Tuning a nanobody against a protein disulfide-isomerase

The starting design is a nanobody that rests its CDR1 and CDR2 loops against a protein disulfide-isomerase from Pirellulaceae, with further contacts from CDR3 and the framework. Every structure and binding effect described here is computed, and none has been measured.

Target sequence, possibly a single domain: MTWHRTLRAGWQEARRRNVPMVIYISTDHCVYCDAMKRDTWCDETVEQRVSQDFVAILLTPQENQATLGRIDVSAYPTTLIGVPEGKIVGHRTGYQPAAAVHQFLSEALKR

Starting nanobody: QVQLVESGGGLVQPGRSLRLSCAASGYISNILNMAWYRQAPGKQRELVASILGVDLIYYADSVKGRFTISRDNGKNTVYLQMNSLKPEDTAVYYCNVGIKNYWGQGTQVTVSS

Predicted starting complex, target first:
């Protein structure tokens, strides 16, 4: 599974493929971010679904200051779902195991 | 706990301009996206413009070249500059900050001669 490291690169790919985005906001020194990385994003079924049907984007305040700098990003980790037009349609804060992410991906895109 | 306050609507003649603003208040973390929707009577709510991050902008084809979205990242405020208004732009305009199905009261824009 390929993680785009900037919002612009990921959005451009989502527009090209006409698929939604999964945007994961993480930071250094975050126990729940590390746990979700190991448990959820490395889960075989999550990896397969996201690789096939989404564009994956990883943002951190350390690497993405221009995108996240003045935005109040105070909850880590955060997972967002966006449509190819760029509108965010799903928002979840905190740790999510693999089953929760599968449900979130489905529910965010309904309607 | 989130409050969305849209303002700037009104009754104007075709060809004129309006500027809408929307402030999101309360403590919402990670407001990566701010957007404007509109809903005309008997029609579904439609996305008009969206800004993702600081500069990744989408416009609906019906408003492209006439409307400009912008945001003040320090205040969680989004703006919509609407130029060359047409009767077809008549609607209630709503802002959204990535909370599904959460809408304020909106601001009415009426374009009529």
């Amino acid at each position: 599974m390929t993680w785009h490291r900037t919002l612009r690169a990921g959005w451009q790919e989502a527009r090209r493929r006409n698929v939604p985005m999964v945007i994961y906001i993480s930071t250094d020194h975050c126990v729940y971010c590390d746990a979700m990385k190991r448990d959820t994003w490395c889960d075989e079924t999550v990896e397969q679904r996201v690789s096939q049907d989404f564009v994956a984007i990883l943002l951190t305040p350390q690497e993405n200051q221009a995108t996240l700098g003045r935005i109040d990003v105070s909850a880590y980790p955060t997972t967002l779902i966006g449509v190819p037009e760029g509108k965010i349609v799903g928002h979840r804060t905190g740790y999510q195991p693999a089953a929760a992410v599968h449900q979130f991906l489905s529910e965010a895109l309904k309607r | 706990q989130v409050q969305l306050v849209e303002s700037g609507g009104g009754l104007v003649q075709p060809g004129r301009s309006l500027r809408l603003s929307c402030a999101a208040s309360g403590y919402i973390s990670n407001i990566l996206n701010m957007a404007w929707y509109r809903q005309a009577p008997g029609k579904q709510r439609e996305l008009v413009a969206s800004i993702l991050g600081v500069d990744l902008i989408y416009y609906a084809d019906s408003v492209k070249g006439r409307f400009t979205i912008s945001r003040d990242n320090g205040k969680n405020t989004v703006y919509l500059q609407m130029n060359s208004l047409k009767p077809e732009d008549t609607a209630v305009y709503y802002c959204n900050v990535g909370i599904k199905n959460y809408w304020g009261q909106g601001t009415q824009v009426t374009v009529s001669s």

Numbering runs sequentially along each chain, not by an antibody scheme. The nanobody's Leu32, Leu52 and Leu56 cover a hydrophobic patch around the target's Leu7 and Trp11, and its Asp55 pairs with target Arg8. Nanobody Asn33, Ala35, Tyr37, Leu47 and Asn96 surround Lys87, which sits in a target loop. All substitutions are in the nanobody, and each mutant is compared with its parent, the best design up to that point.

Problem: What does N30M/G53E do, with one change in CDR1 and one in CDR2?

Solution: It is predicted to weaken binding greatly. Met30 lies against the target's Ile71, Val73, Leu80 and His91, but lacks Asn30's hydrogen bonds to Asp72 and Thr78. Glu53 gains one to target Thr67, while the nanobody's Asn33 loses its bond to target Lys87. The new contacts apparently do not repay the losses.

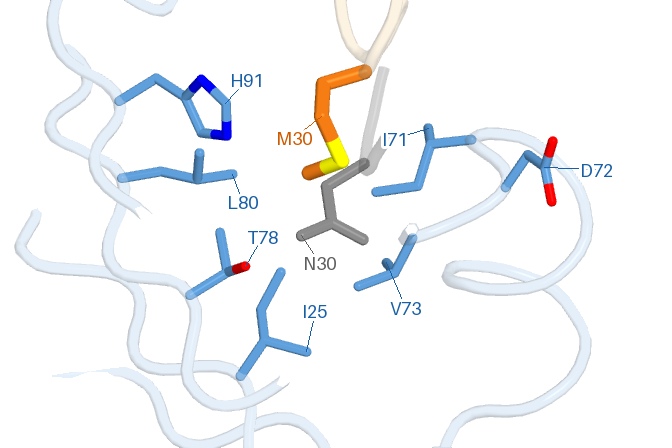
N30M near target Ile71, Val73 and Leu80, with the old side chain gray, the new one orange and target residues blue. The close-ups each come from a single predicted structure, whose polar contacts are dashed; a bond that most other predictions lack is treated as absent in the text.

Problem: How does CDR1 take two smaller side chains, I31V/L32V?

Solution: Predicted binding is much weaker, and the model cannot place the mutant reliably. Ile31 only grazes the target, whereas Leu32 reaches its Leu7, Ile23 and Leu80. Valine may be too short to fill that space.

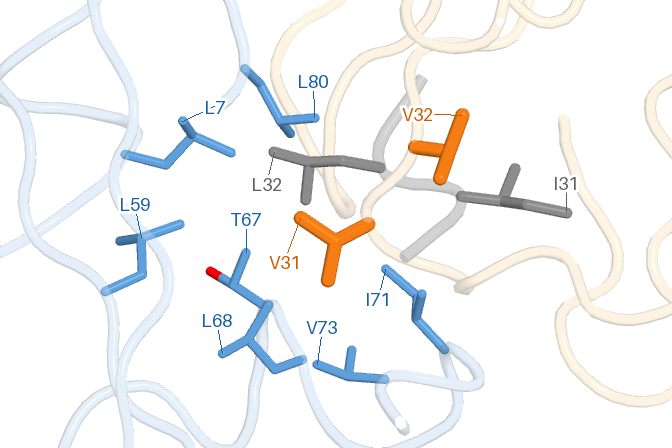
I31V/L32V overlaid on the parent's pose, near target Leu7, Ile71 and Leu80.

Problem: What about arginines in CDR2 and CDR3, L52R/N96R?

Solution: The pair is predicted to impair binding severely, leaving no dependable pose. Leu52 normally nestles among the target's Leu7, Trp11 and Ile88, and Asn96 hydrogen-bonds to its Lys87. One arginine would probably bury a charge, and the other would face a like charge.

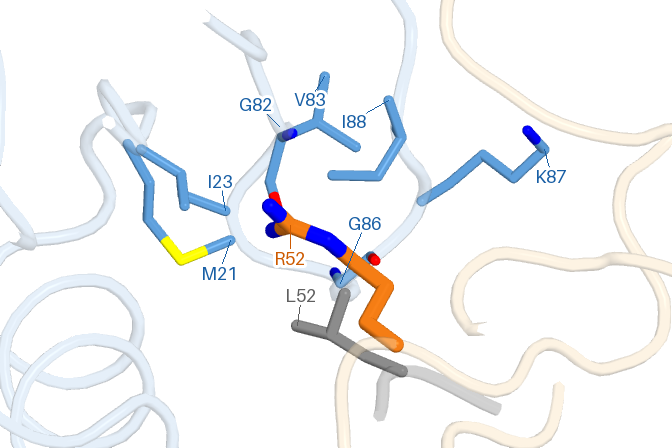
L52R overlaid on the parent's pose, near target Met21, Gly86 and Ile88.

Problem: How does L56Q/Y58L fare in CDR2?

Solution: It is predicted to weaken binding sharply, and its placement is uncertain. In the parent, Leu56 covers the target's Leu7, Arg8 and Trp11, while Tyr58 leans on Glu85. Polar glutamine and the loss of a ring could each loosen this surface.

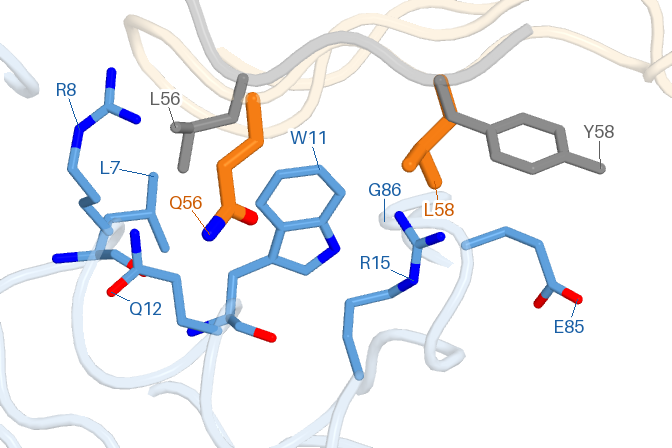
L56Q/Y58L overlaid on the parent's pose, near target Trp11 and Glu85.

Problem: What follows from the adjacent CDR2 substitutions D55Q/L56R?

Solution: Binding is predicted to weaken greatly, with no clear docking arrangement. Neutral glutamine cannot keep Asp55's salt bridge to target Arg8, and Arg56 would bring a positive charge beside that same arginine. Either could be responsible.

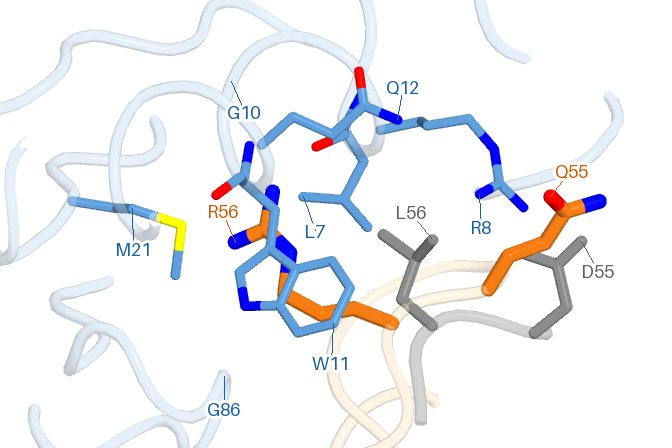
D55Q/L56R overlaid on the parent's pose, near target Arg8 and Trp11.

Problem: What does S29K/N33D do in CDR1?

Solution: It is predicted to strengthen binding and becomes the parent. Asp33 turns Asn33's hydrogen bond with target Lys87 into a salt bridge and keeps the bond to the backbone of Ile88. Lys29 makes no lasting contact, so the charge pair is the likelier cause, though the two are not tested apart. Nanobody Ser50 also gains a hydrogen bond to the backbone of target Glu85, while Asn30 loses its bond to target Thr78.

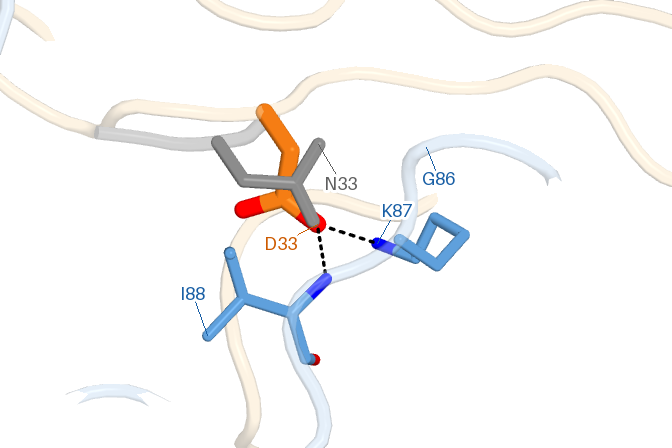
N33D with target Gly86, Lys87 and Ile88.

Problem: On this parent, how does L52F/G53D fare in CDR2?

Solution: The mutant is predicted to impair binding. Phe52 keeps the leucine's partners and adds target Met21. Where Gly53 made almost no contact, Asp53 hydrogen-bonds to target Thr67 and pairs with Arg70. These gains do not explain the result, although the larger ring may fit awkwardly.

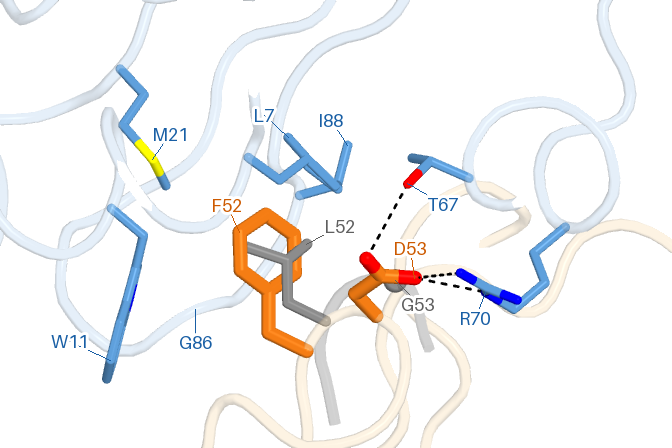
L52F/G53D with target Trp11, Met21, Thr67 and Arg70.

Problem: What happens with V54K/L56W, also in CDR2?

Solution: A large loss of binding is predicted, and the pose is unresolved. Val54 sits at the fringe near target Arg70, which could repel a lysine. Tryptophan may also be too bulky for Leu56's place against target Leu7 and Trp11.

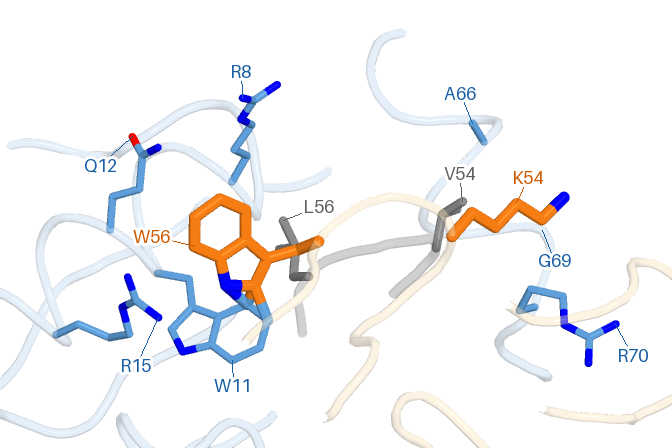
V54K/L56W overlaid on the parent's pose, near target Trp11 and Arg70.

Problem: How does CDR1 respond to L32K/D33N?

Solution: These substitutions are predicted to weaken binding severely, with no trustworthy pose. Lys32 would put a charge where leucine meets the target's Ile71 and Ile88, and Asn33 gives up the salt bridge to Lys87. The starting design docks with Asn33, so the lysine is the stronger suspect.

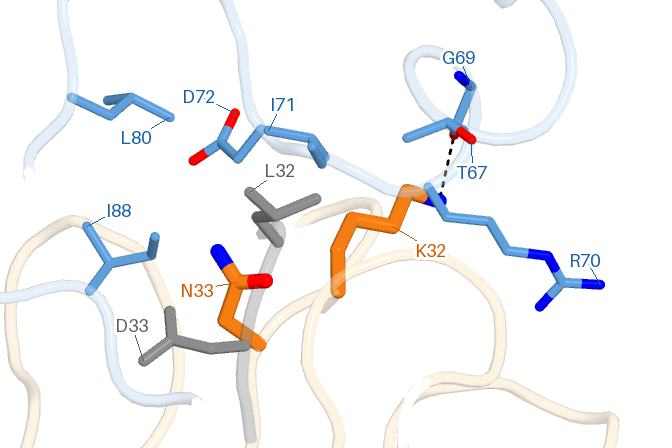
L32K/D33N overlaid on the parent's pose, near target Ile71 and Ile88.

Problem: What does I31T/G53D do across CDR1 and CDR2?

Solution: It is predicted to improve binding, and both substitutions carry forward. Thr31 keeps isoleucine's backbone hydrogen bond to target Arg70. Asp53 rests against target Leu7, hydrogen-bonds to Thr67 and forms a salt bridge with Arg70, a plausible source of the gain. Since G53D also appears in the L52F/G53D mutant, its companion evidently matters: Phe52 may hurt, Thr31 may help, or both.

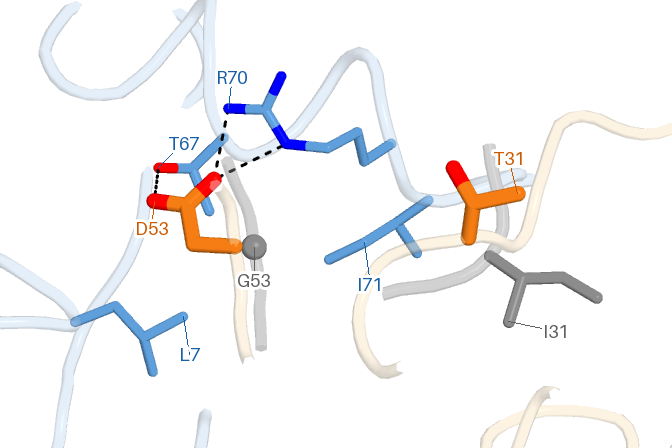
I31T/G53D with target Leu7, Thr67 and Arg70.

Problem: What about two isoleucines, L32I/V54I?

Solution: Predicted binding is essentially unchanged, so the parent stays. Ile32 keeps leucine's contacts with target Leu7 and Ile71 and its backbone bond to Arg70, trading Ile88 for more contact with Arg70. Ile54 leans on that arginine as valine does. Similar hydrophobic side chains seem to do similar work here.

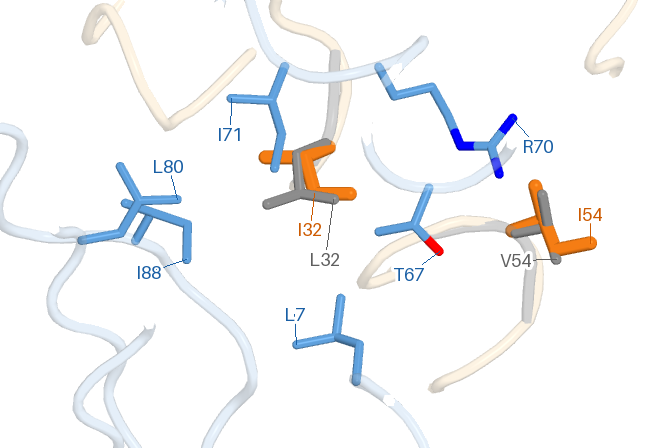
L32I/V54I with target Leu7, Arg70 and Ile71.

Problem: How does A35Q/D55G fare in CDR1 and CDR2?

Solution: It is predicted to impair binding greatly. Gly55 cannot form the salt bridge to target Arg8. Gln35 still touches target Lys87, but nanobody Asp33 no longer pairs with that lysine, perhaps because glutamine crowds it. The nanobody's Thr31 and Leu32 also lose their backbone bonds to target Arg70.

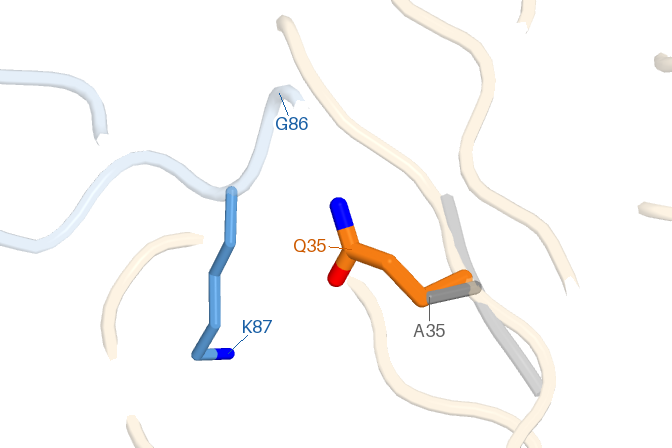
A35Q with target Gly86 and Lys87.

Problem: What do two acids in CDR3, N96D/G98E, achieve?

Solution: They are predicted to weaken binding sharply, and no pose is convincing. Asn96 hydrogen-bonds to target Lys87 and Gly98 just brushes it, so acids might look suitable. The contacts leave the result unexplained, but that lysine already pairs with nanobody Asp33, and extra acids could repel one another.

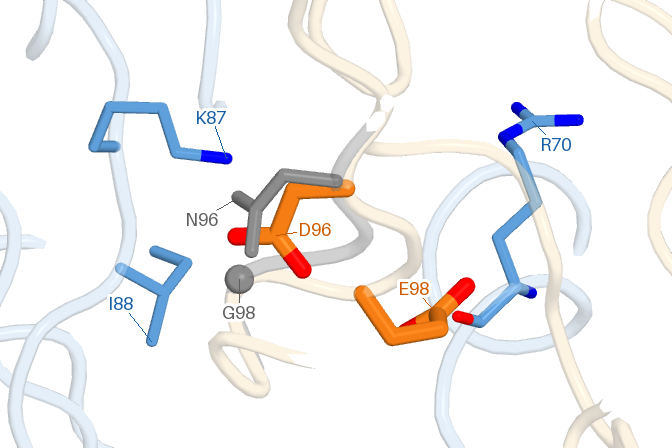
N96D/G98E overlaid on the parent's pose, near target Lys87 and Ile88.

Problem: What comes of L32Y/D55E, which enlarges a residue in both CDR1 and CDR2?

Solution: Predicted binding drops steeply, and the docking becomes uncertain. Tyrosine may overfill Leu32's space among the target's Leu7, Ile71 and Ile88. Glu55 keeps the charge that pairs with target Arg8, but its extra length could alter the geometry.

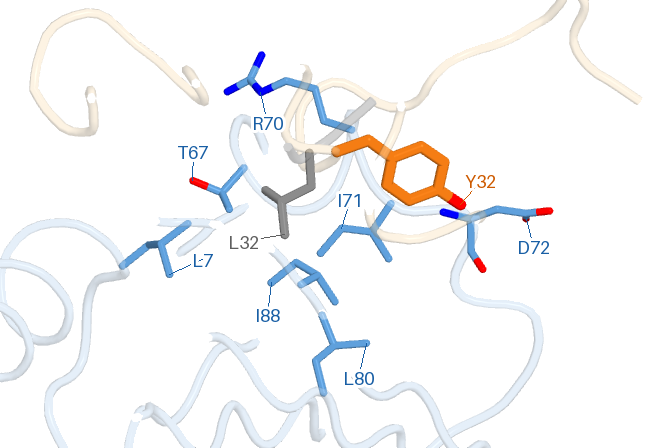
L32Y overlaid on the parent's pose, near target Leu7, Ile71 and Ile88.

Problem: Does it matter if D53N/V54E moves an acid one step along CDR2?

Solution: The move is predicted to weaken binding greatly, with no settled pose. Asn53 cannot form aspartate's salt bridge to target Arg70. Glu54 replaces a valine lying against that arginine and apparently cannot take over the pairing.

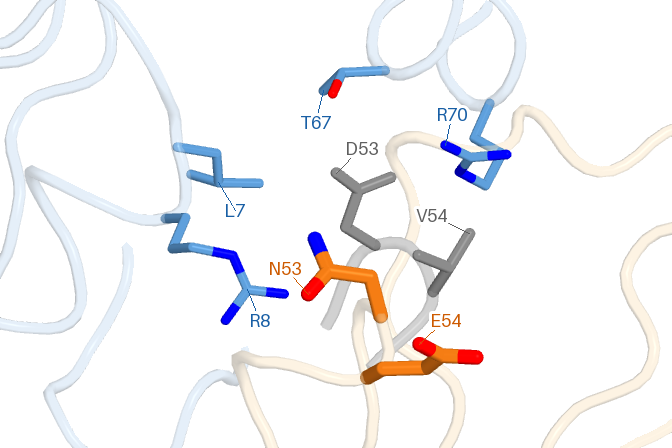
D53N/V54E overlaid on the parent's pose, near target Thr67 and Arg70.

Problem: How does CDR2 handle D55A/Y58R?

Solution: Binding is predicted to be severely impaired. Ala55 loses the salt bridge to target Arg8. Tyr58 lies against target Arg15 and Glu85, whereas Arg58 sets its positive charge close to Arg15. Lost attraction and new repulsion probably add up.

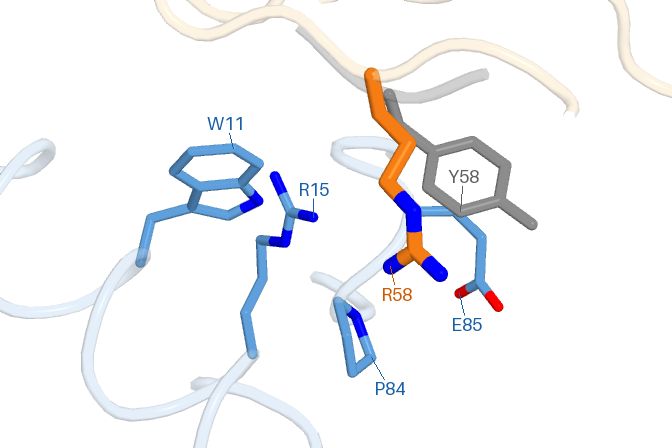
Y58R with target Trp11, Arg15 and Glu85.

Problem: What is the effect of D53E/I57M in CDR2?

Solution: It is predicted to weaken binding by a wide margin, and the mutant has no reliable placement. Ile57 only skims target Trp11, so suspicion falls on Glu53. It keeps the charge but may be too long to engage target Thr67 and Arg70 together as aspartate does.

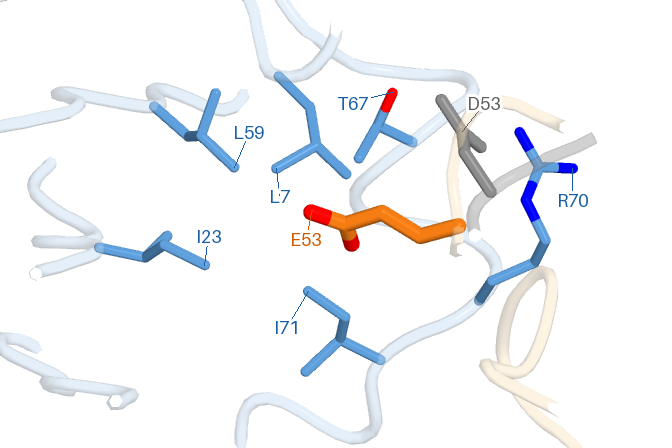
D53E overlaid on the parent's pose, near target Leu7, Thr67 and Arg70.

Problem: How do neighboring threonines, L52T/D53T, fare in CDR2?

Solution: Much weaker binding is predicted, with the pose left in doubt. Thr52 offers less hydrophobic surface than leucine to target Leu7 and Trp11, and Thr53 has no charge for Arg70. Both changes could contribute.

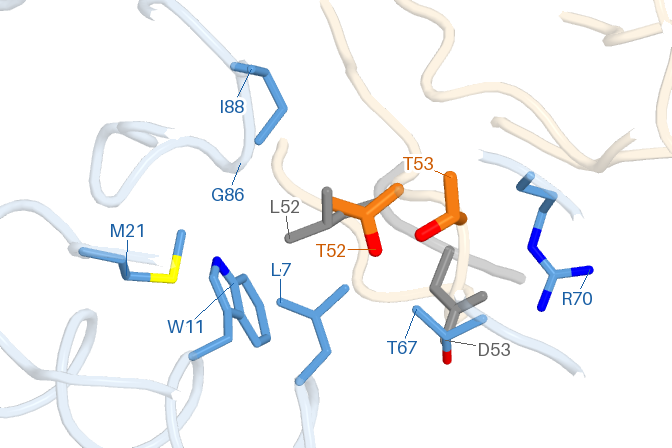
L52T/D53T overlaid on the parent's pose, near target Leu7, Trp11 and Arg70.

Problem: What does T31Q/D33Y do in CDR1?

Solution: It is predicted to impair binding. Gln31 keeps the backbone bond to target Arg70 and also leans against it. Tyr33 touches target Gly86 and Lys87 but lacks aspartate's salt bridge and its bond to the backbone of Ile88. New contacts from nanobody Tyr27 and Lys29 to target Asp72 seem insufficient to compensate.

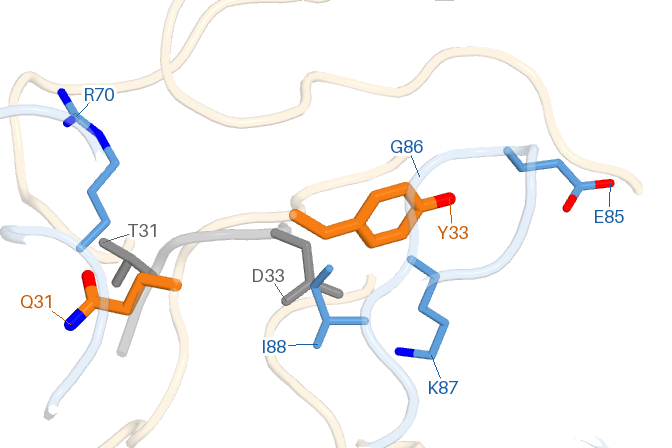
T31Q/D33Y with target Arg70, Lys87 and Ile88.

The best design overall is S29K/I31T/N33D/G53D. Its interface is modelled with confidence, and it is predicted to bind more strongly than the starting nanobody.

Final sequence: QVQLVESGGGLVQPGRSLRLSCAASGYIKNTLDMAWYRQAPGKQRELVASILDVDLIYYADSVKGRFTISRDNGKNTVYLQMNSLKPEDTAVYYCNVGIKNYWGQGTQVTVSS

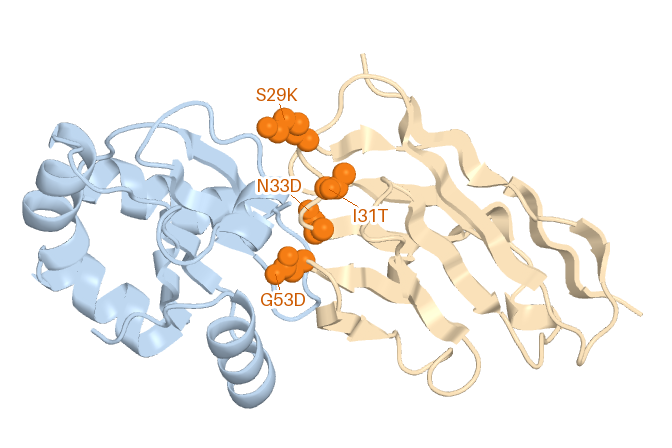
The whole final complex, with the target pale blue, the nanobody pale orange and side chains that differ from the start as orange spheres.

The predictions favor a hydrophobic center ringed by well-placed acids. Substitutions were tested in pairs, so each position's preference is an inference. The nanobody's Asp33, Asp53 and Asp55 pair with the target's Lys87, Arg70 and Arg8, respectively. Between them, leucines at nanobody positions 32, 52 and 56 cover the target's patch of Leu7, Trp11, Ile71 and Ile88, with isoleucine apparently acceptable at 32. The nanobody backbone at 31 and 32 bonds to target Arg70, Val54 or an isoleucine rests against it, and Tyr58 lies against target Arg15 and Glu85. Small Ala35 and neutral Asn96 suit the space around target Lys87.

The predictions disfavor charged, polar, smaller or aromatic replacements for those leucines, positive charges facing the target's arginines or Lys87, and removal of the three aspartates. Negative charge alone does not appear to be enough: every mutant with glutamate at 53 or 55, or extra acids at 54, 96 or 98, is predicted to bind far more weakly than its parent. What the models favor is a short acid placed where it can reach its partner.